Antibody swaps against an Rrf2 family regulator

The target is an Rrf2 family transcriptional regulator from Acidimicrobiia: MQINLQKKTELAMRALRTLSTDSATAGSDLAGRIGTSLNFLSQVMAPLVRSGWVTSDRGPNGGYRLEQTAVSLLDLIEAVEGEIPTNRCVLRGSKCPGTEACALHELWLGAQEALTAELRQIPVLST

The starting antibody Fv, with heavy (HC) and light (LC) chains each numbered sequentially, is: VH: EVQLQQSGGELAKPGASVKMSCKSSGYPFATAIIHWAKQAAGAGLEWIGYIIVLFDKTAYNAAFKGKATLAADKSSSTAYMAAAALTSEDSAVYYCARQHRYRLAYWGQGTTLTVSS VL: DVLMTQAPLTLPVSLGDQASISCRSSQAFVPANGIYYIEWYLQKPGQSPALLIYKASNRASGVPDRFSGSGSGTDFTLKISRVEAEDLGVYYCFQSHQLPYTFGGGTKLEIK

This is the structural model for those sequences.
Amino acid sequence: MQINLQKKTELAMRALRTLSTDSATAGSDLAGRIGTSLNFLSQVMAPLVRSGWVTSDRGPNGGYRLEQTAVSLLDLIEAVEGEIPTNRCVLRGSKCPGTEACALHELWLGAQEALTAELRQIPVLST
Amino acid sequence: EVQLQQSGGELAKPGASVKMSCKSSGYPFATAIIHWAKQAAGAGLEWIGYIIVLFDKTAYNAAFKGKATLAADKSSSTAYMAAAALTSEDSAVYYCARQHRYRLAYWGQGTTLTVSS
Amino acid sequence: DVLMTQAPLTLPVSLGDQASISCRSSQAFVPANGIYYIEWYLQKPGQSPALLIYKASNRASGVPDRFSGSGSGTDFTLKISRVEAEDLGVYYCFQSHQLPYTFGGGTKLEIK
Repeated sequence: MQINLQKKTELAMRALRTLSTDSATAGSDLAGRIGTSLNFLSQVMAPLVRSGWVTSDRGPNGGYRLEQTAVSLLDLIEAVEGEIPTNRCVLRGSKCPGTEACALHELWLGAQEALTAELRQIPVLST
Repeated sequence: EVQLQQSGGELAKPGASVKMSCKSSGYPFATAIIHWAKQAAGAGLEWIGYIIVLFDKTAYNAAFKGKATLAADKSSSTAYMAAAALTSEDSAVYYCARQHRYRLAYWGQGTTLTVSS
Repeated sequence: DVLMTQAPLTLPVSLGDQASISCRSSQAFVPANGIYYIEWYLQKPGQSPALLIYKASNRASGVPDRFSGSGSGTDFTLKISRVEAEDLGVYYCFQSHQLPYTFGGGTKLEIK
């Protein structure tokens, strides 16, 4: 069993840690600093802009600006990867049949819930 | 279905300590998150903290840090809250609640603590 | 700390009335994907609290559809479309966005 963040989530985290509330960062500069292409950067930034954590400014001195600093690691994962499912069977990838059909379901859900409780406490932006 | 059975009422003198229990049945306890809340007579609910059994990790409301200590025993499926240096302001009903699917779906019946003068 | 302020503190109603209870946070929540971790609990006289609403608007299992929750940002509302005798008690909102988690001060729903 592996527990991994998506590459898109990792890049989004780097972007939030790179951006400033004081000034915009040009898209080409940001892409270079977080280690991705300019083409992929727009996909990385879209969920951050949609969530209101980042704004995108137009113009020759525009770019991306950090607007929200109180972002947990769980918030970031959910914004990029979607809501963490709570009713999927670990063995089937869909809803477990019946209330007692999968002994692993409640154990897995509980472990997932414990992990997400910890992730909610971890700020993406230190300090 | 999860059920939470709390220990019986406690009568304590000022300066003493108490330890109350919350026995959980139903879903696996090893991955439980058990929350505790205080309700003084005629007052509202006040969140004390939680314990994440899987990691043996606690978080506390700052108002209860140093007052309350949360623990869990996997072998008995029981969570505990200890309170030290009791005063009359600690007199209250104390609830445990088990988190399920990111909300407090299951509550114990409450333990009444009375600290005499 | 996020302070959760409920209004009114006491809400006298006649049976069959609509009731509305507000809960306001001291700071705005800016959730990913529009998800607010705001819950409502009912504590009936002599009983433990019981979950009514989670994620601001979802009814818990077994909760009648006369209960509804709504809200965003700092402002959250619980509505009861037709109050019944079994609805009497104290209602608490609760936030689990950030530690320490906090309850609202409570709203007592009572028959006038």

All structures and binding outcomes here are computed predictions, not measurements.

1. LC Ala32, which rests against target Glu78 and Ala79, changes to Lys, and LC Leu99, which touches target Gln121, changes to Ile. Where does this variant stand against the template, the best design so far, in predicted binding? Level with it, so neither swap is kept. Ile99 still touches Gln121. Lys32 forms a salt bridge with target Asp75 but sits near the positive target Arg120, so attraction and repulsion may cancel.

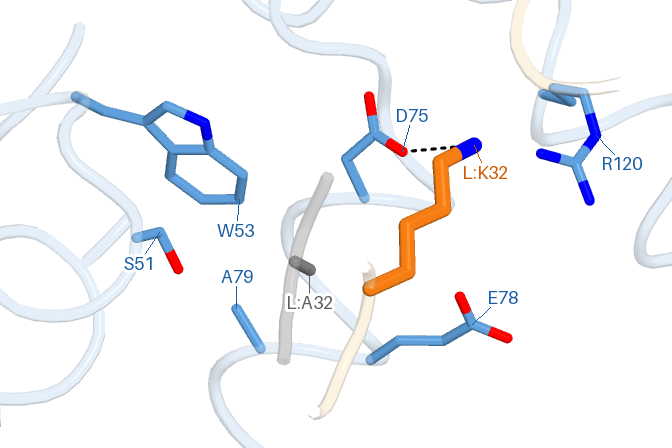
LC Ala32 to Lys near target Asp75, Glu78, Ala79 and Arg120, with the old side chain gray, the new one orange and target residues blue. In every panel, a dashed line is a polar contact in that particular model; some don't hold up in repeat predictions, and the text doesn't count them.

2. HC His100, in CDR-H3, hydrogen-bonds to target Glu106. In which direction does His100 to Tyr push predicted binding? Nowhere, and His stays. Tyr keeps the bond and adds packing on Glu106, while HC Arg101 loses contact with target Leu109. Either ring seems an adequate partner for the glutamate.

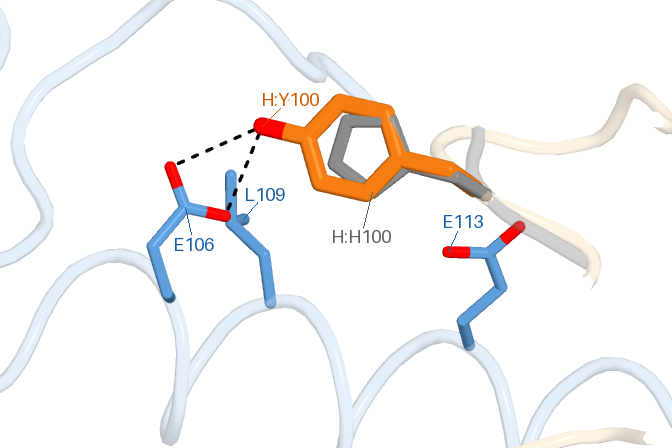
HC His100 to Tyr with target Glu106, Leu109 and Glu113.

3. HC Tyr102 lies against target Thr86 and Glu113, hydrogen-bonding to target Thr116 and, through its backbone, to Glu113. Is Tyr102 to Phe expected to engage the target more strongly? No, about as strongly, so the template stands. Phe gives up the Thr116 bond but keeps the backbone bond and adds packing on target Ile84 and Thr116, which may compensate.

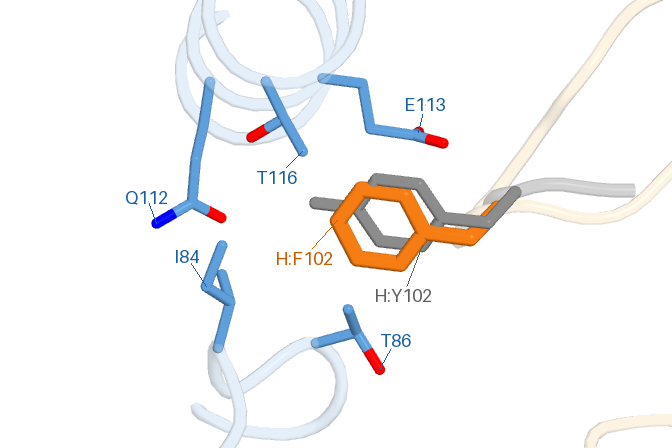
HC Tyr102 to Phe with target Ile84, Thr86, Glu113 and Thr116.

4. HC Arg101, which touches target Leu109 and bonds through its backbone to target Glu113, becomes His. LC Gln98, with no lasting target contact, becomes Arg. What verdict describes the predicted effect on binding? Improvement, and both swaps enter the template. His101 keeps the old contacts and adds packing and a hydrogen bond at target Thr86. The long Arg98 reaches the backbone of target Ala70, and the LC Val30 backbone bonds to target Trp53. These new links plausibly outweigh the loss of HC Tyr102's bond to target Thr116, but neither swap can be credited alone.

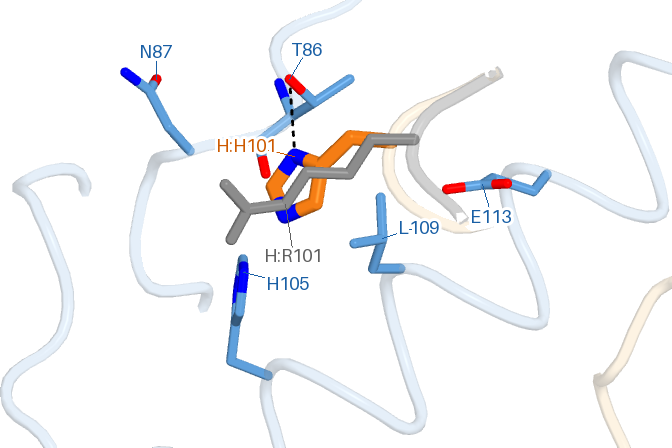
HC Arg101 to His with target Thr86, Asn87, Leu109 and Glu113.

5. HC Tyr50, in CDR-H2, only grazes target Ala117 and Gln121. How does Tyr50 to Phe compare with the template in predicted binding? It falls behind and is dropped. Phe grazes the same residues, so local contacts do not explain the decline. Farther off, LC Val30 and Ala32 lose contacts with target Trp53, and Ala32 with target Glu78, hinting that the hydroxyl supports the fit indirectly.

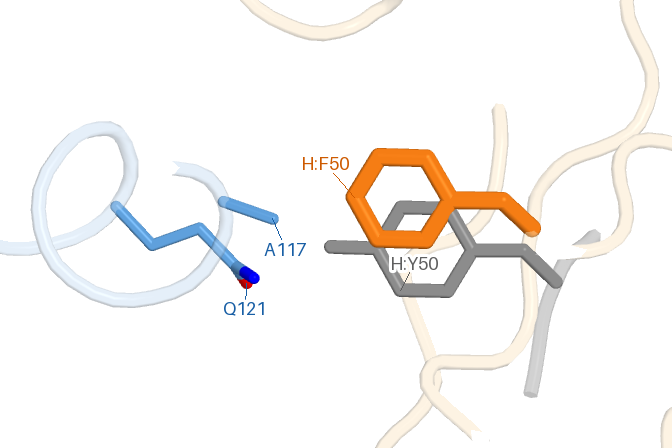
HC Tyr50 to Phe with target Ala117 and Gln121.

6. HC Ile33, in CDR-H1, leans on target Glu113. Which way does Ile33 to Leu move predicted binding? It stays put, and Ile remains. Leu touches target Ala114 as well as Glu113, but the two equally sized hydrophobic side chains appear interchangeable on this helix.

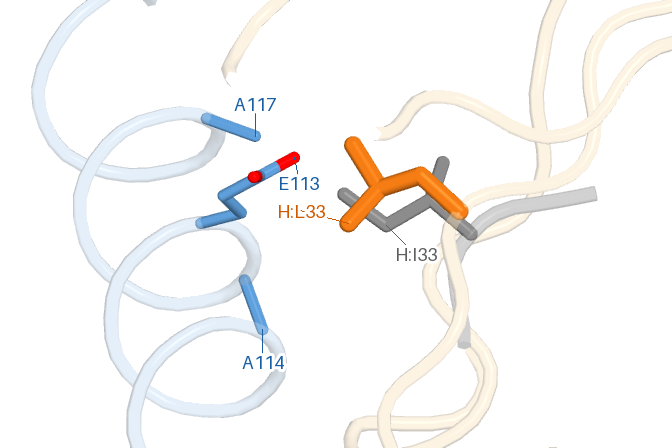
HC Ile33 to Leu with target Glu113, Ala114 and Ala117.

7. LC Pro31, in CDR-L1, just brushes target Ser51 and Trp53. Will Pro31 to Ala let the binder engage more strongly? Yes, the prediction is stronger, and Ala31 joins the template. Its backbone now hydrogen-bonds to Trp53 in place of LC Val30's, while Val30 settles against target Ala70 and Val71. Removing proline frees a backbone NH and relaxes a constraint, probably letting the loop fit more closely.

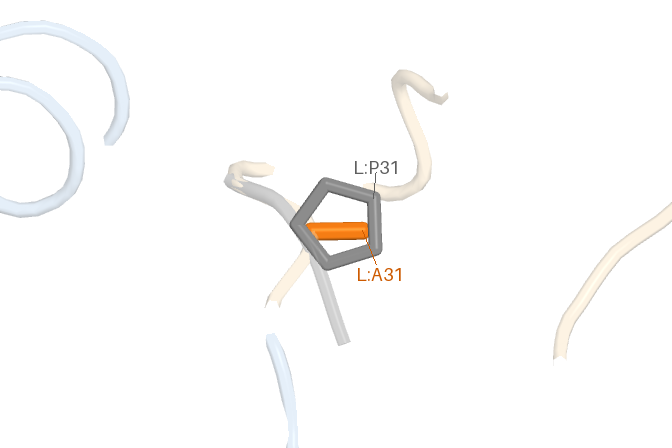
LC Pro31 to Ala, with no target residue close enough to be drawn.

8. In the updated template, HC Tyr102 contacts target Thr86, Glu113 and Thr116, with hydrogen bonds to the last two. What is the predicted binding consequence of Tyr102 to Phe now? None, and Tyr stays. Phe retains the packing and the backbone bond to Glu113, losing only the bond to Thr116. Again the hydroxyl looks dispensable.

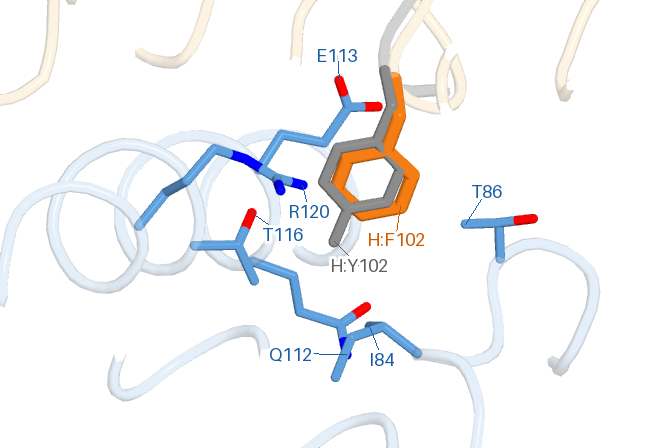
HC Tyr102 to Phe with target Thr86, Glu113 and Thr116.

9. HC Leu54, lying on target Ala111 and Ala114, changes to Ile, and LC Leu99, against target Gln121, changes to Asn. Where does this variant stand in predicted binding? Behind the template, so both leucines stay. Ile54 hardly reaches Ala114, and Asn99 hardly reaches Gln121. Ile branches nearer the backbone and Asn is smaller and polar, so lost packing is a likely cause, though either swap could be responsible.

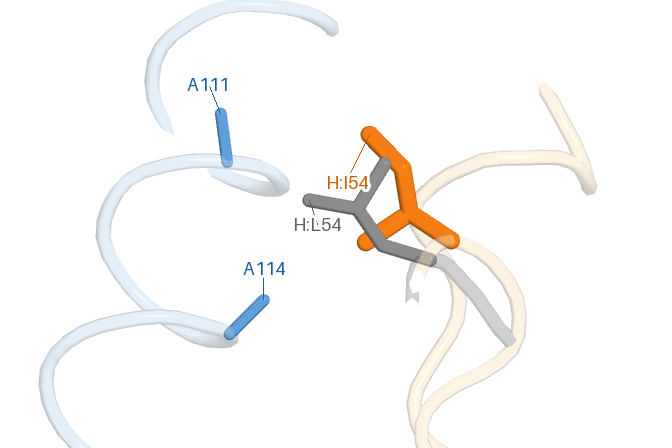
HC Leu54 to Ile with target Ala111 and Ala114.

10. HC Pro28, in CDR-H1, sits against target Glu106 and Leu107. In which direction does Pro28 to Ser push predicted binding? Neither up nor down, and the template keeps Pro. Ser makes no steady contact at all, suggesting that this packing contributes little.

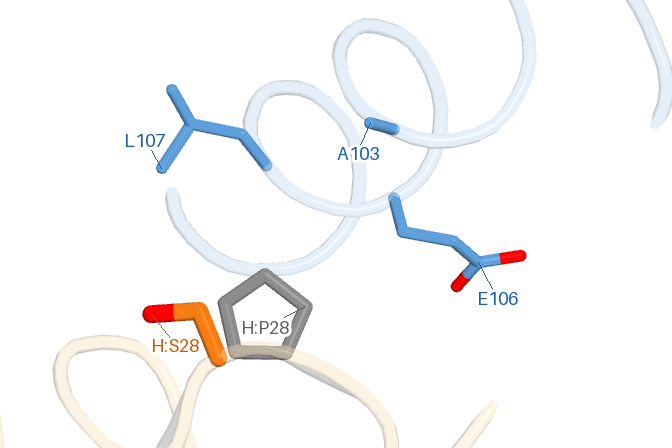
HC Pro28 to Ser with target Ala103, Glu106 and Leu107.

11. HC His101 touches target Thr86, Asn87 and Leu109, hydrogen-bonding to the Thr86 backbone and, through its own backbone, to target Glu113. Is His101 to Glu expected to bind more strongly? No, about as strongly, so His remains. Glu keeps only the Thr86 packing and the Glu113 bond, while HC Tyr102 picks up target Ile84. The contacts peculiar to His therefore seem to add little.

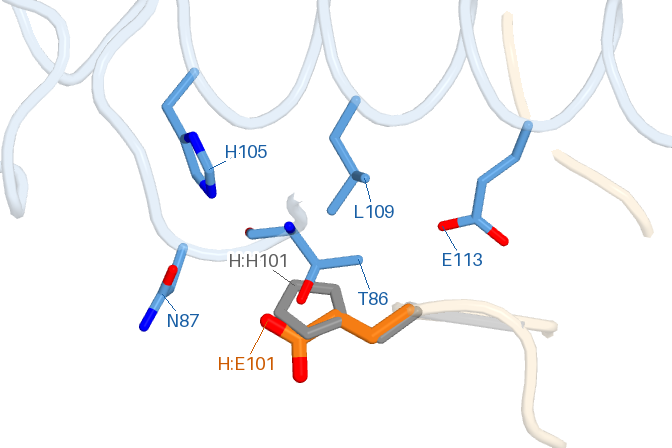
HC His101 to Glu with target Thr86, Asn87, Leu109 and Glu113.

12. HC His101, between target Thr86, Asn87 and Leu109, becomes Tyr, as does LC His97, which skims target Arg120. What verdict sums up the predicted change in binding? None, and the pair is set aside. Tyr101 hydrogen-bonds to target His105 and the target Arg88 backbone. Tyr97 bonds to and presses on target Asp75, while LC Val30 loses its contact there. The new bonds bring no net gain, perhaps because one swap offsets the other.

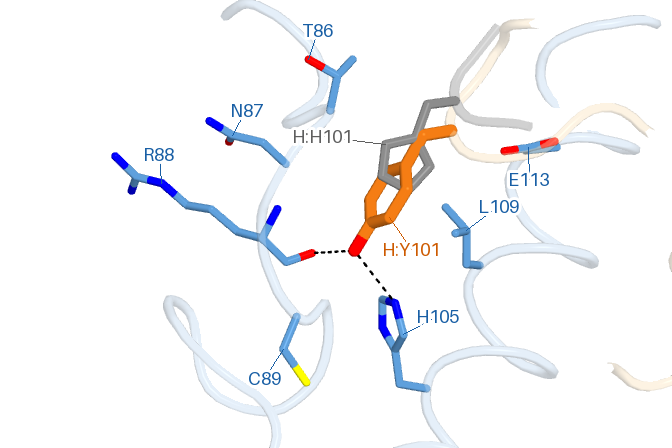
HC His101 to Tyr with target Thr86, Asn87, Arg88, His105 and Leu109.

13. LC Asn33, in CDR-L1, hydrogen-bonds to target Arg50 and Ser51 and to the backbones of target Glu78 and Ala79. Where does Asn33 to Asp place in predicted binding? Even with the template, which keeps Asn. Asp forms a salt bridge with Arg50 and retains the Ser51 bond, but loses those to Glu78 and Ala79. Unlike Asn, it cannot donate side-chain hydrogen bonds to backbone carbonyls, so the trade probably balances.

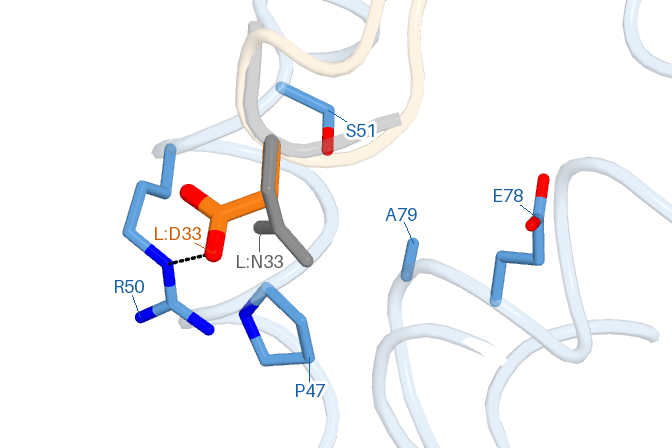
LC Asn33 to Asp with target Arg50, Ser51, Glu78 and Ala79.

14. LC Ser96, in CDR-L3, has only a glancing contact with target Arg120. Which way does Ser96 to Asn shift predicted binding? It holds steady, and Ser stays. Asn engages Arg120 just as faintly, so the position seems to offer these small polar residues little to grip.

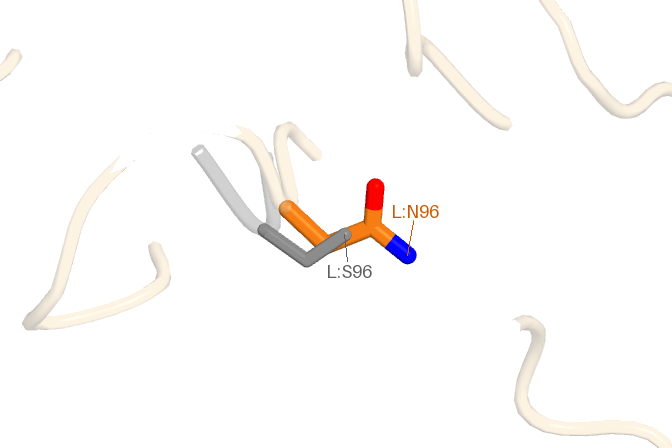
LC Ser96 to Asn, with no target residue near enough to be shown.

15. HC His101 still contacts target Thr86, Asn87, Leu109 and Glu113. Will His101 to Tyr alone let the binder engage more strongly? Yes, predicted binding is stronger, and this becomes the template. Tyr keeps the packing and the backbone bond to Glu113, and extends to target Arg88 and His105, hydrogen-bonding to the former's backbone and to the latter. HC Arg103 also bonds to the Thr86 backbone. The longer aromatic side chain probably bridges the target's loop and helix better than His or Glu. By comparison, LC Tyr97 appears to have masked this benefit in variant 12.

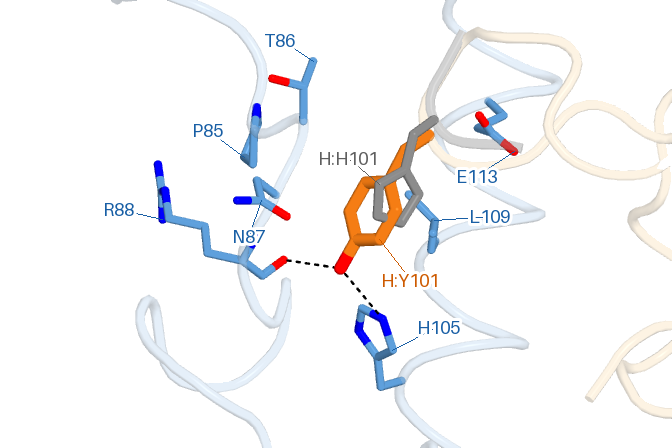
HC His101 to Tyr with target Thr86, Asn87, Arg88, His105 and Leu109.

The best design carries HC Arg101 to Tyr (by way of His), LC Pro31 to Ala and LC Gln98 to Arg. It is predicted to bind far better than the start, with moderate confidence in the modelled interface.

Its sequence is: VH: EVQLQQSGGELAKPGASVKMSCKSSGYPFATAIIHWAKQAAGAGLEWIGYIIVLFDKTAYNAAFKGKATLAADKSSSTAYMAAAALTSEDSAVYYCARQHYYRLAYWGQGTTLTVSS VL: DVLMTQAPLTLPVSLGDQASISCRSSQAFVAANGIYYIEWYLQKPGQSPALLIYKASNRASGVPDRFSGSGSGTDFTLKISRVEAEDLGVYYCFQSHRLPYTFGGGTKLEIK

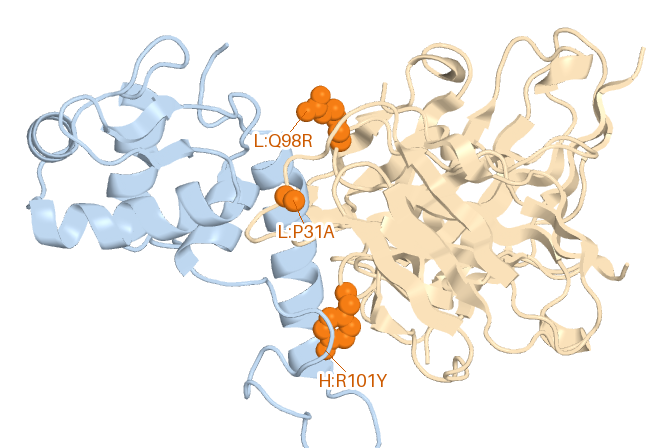
The final complex, with the target pale blue, the binder pale orange and side chains that differ from the start as orange spheres.

For this target, the predictions favor a CDR-H3 spanning the Thr86 to Arg88 loop and the helix bearing His105 to Thr116. Tyr does best among the residues tried at HC 101, with His or Tyr at HC 100 and Tyr or Phe at HC 102. Along that helix, the models place hydrophobic HC Ile33, Ile52, Leu54 and Phe55 on the stretch from target Glu113 to Glu118. HC Lys57 pairs with target Glu118, and LC Lys55 with target Glu83, though neither lysine is varied.

On the light chain, the predictions favor Ala over Pro at 31, with Val30 near target Trp53, Asn or Asp at 33 facing target Arg50, and Leu or Ile at 99 against target Gln121. Arg98 is supported only as part of a pair. They disfavor removing the HC Tyr50 hydroxyl, combining HC Ile54 with LC Asn99, and adding LC Tyr97 alongside HC Tyr101. A new salt bridge brings no predicted gain here when it comes with a nearby like charge or costs existing hydrogen bonds.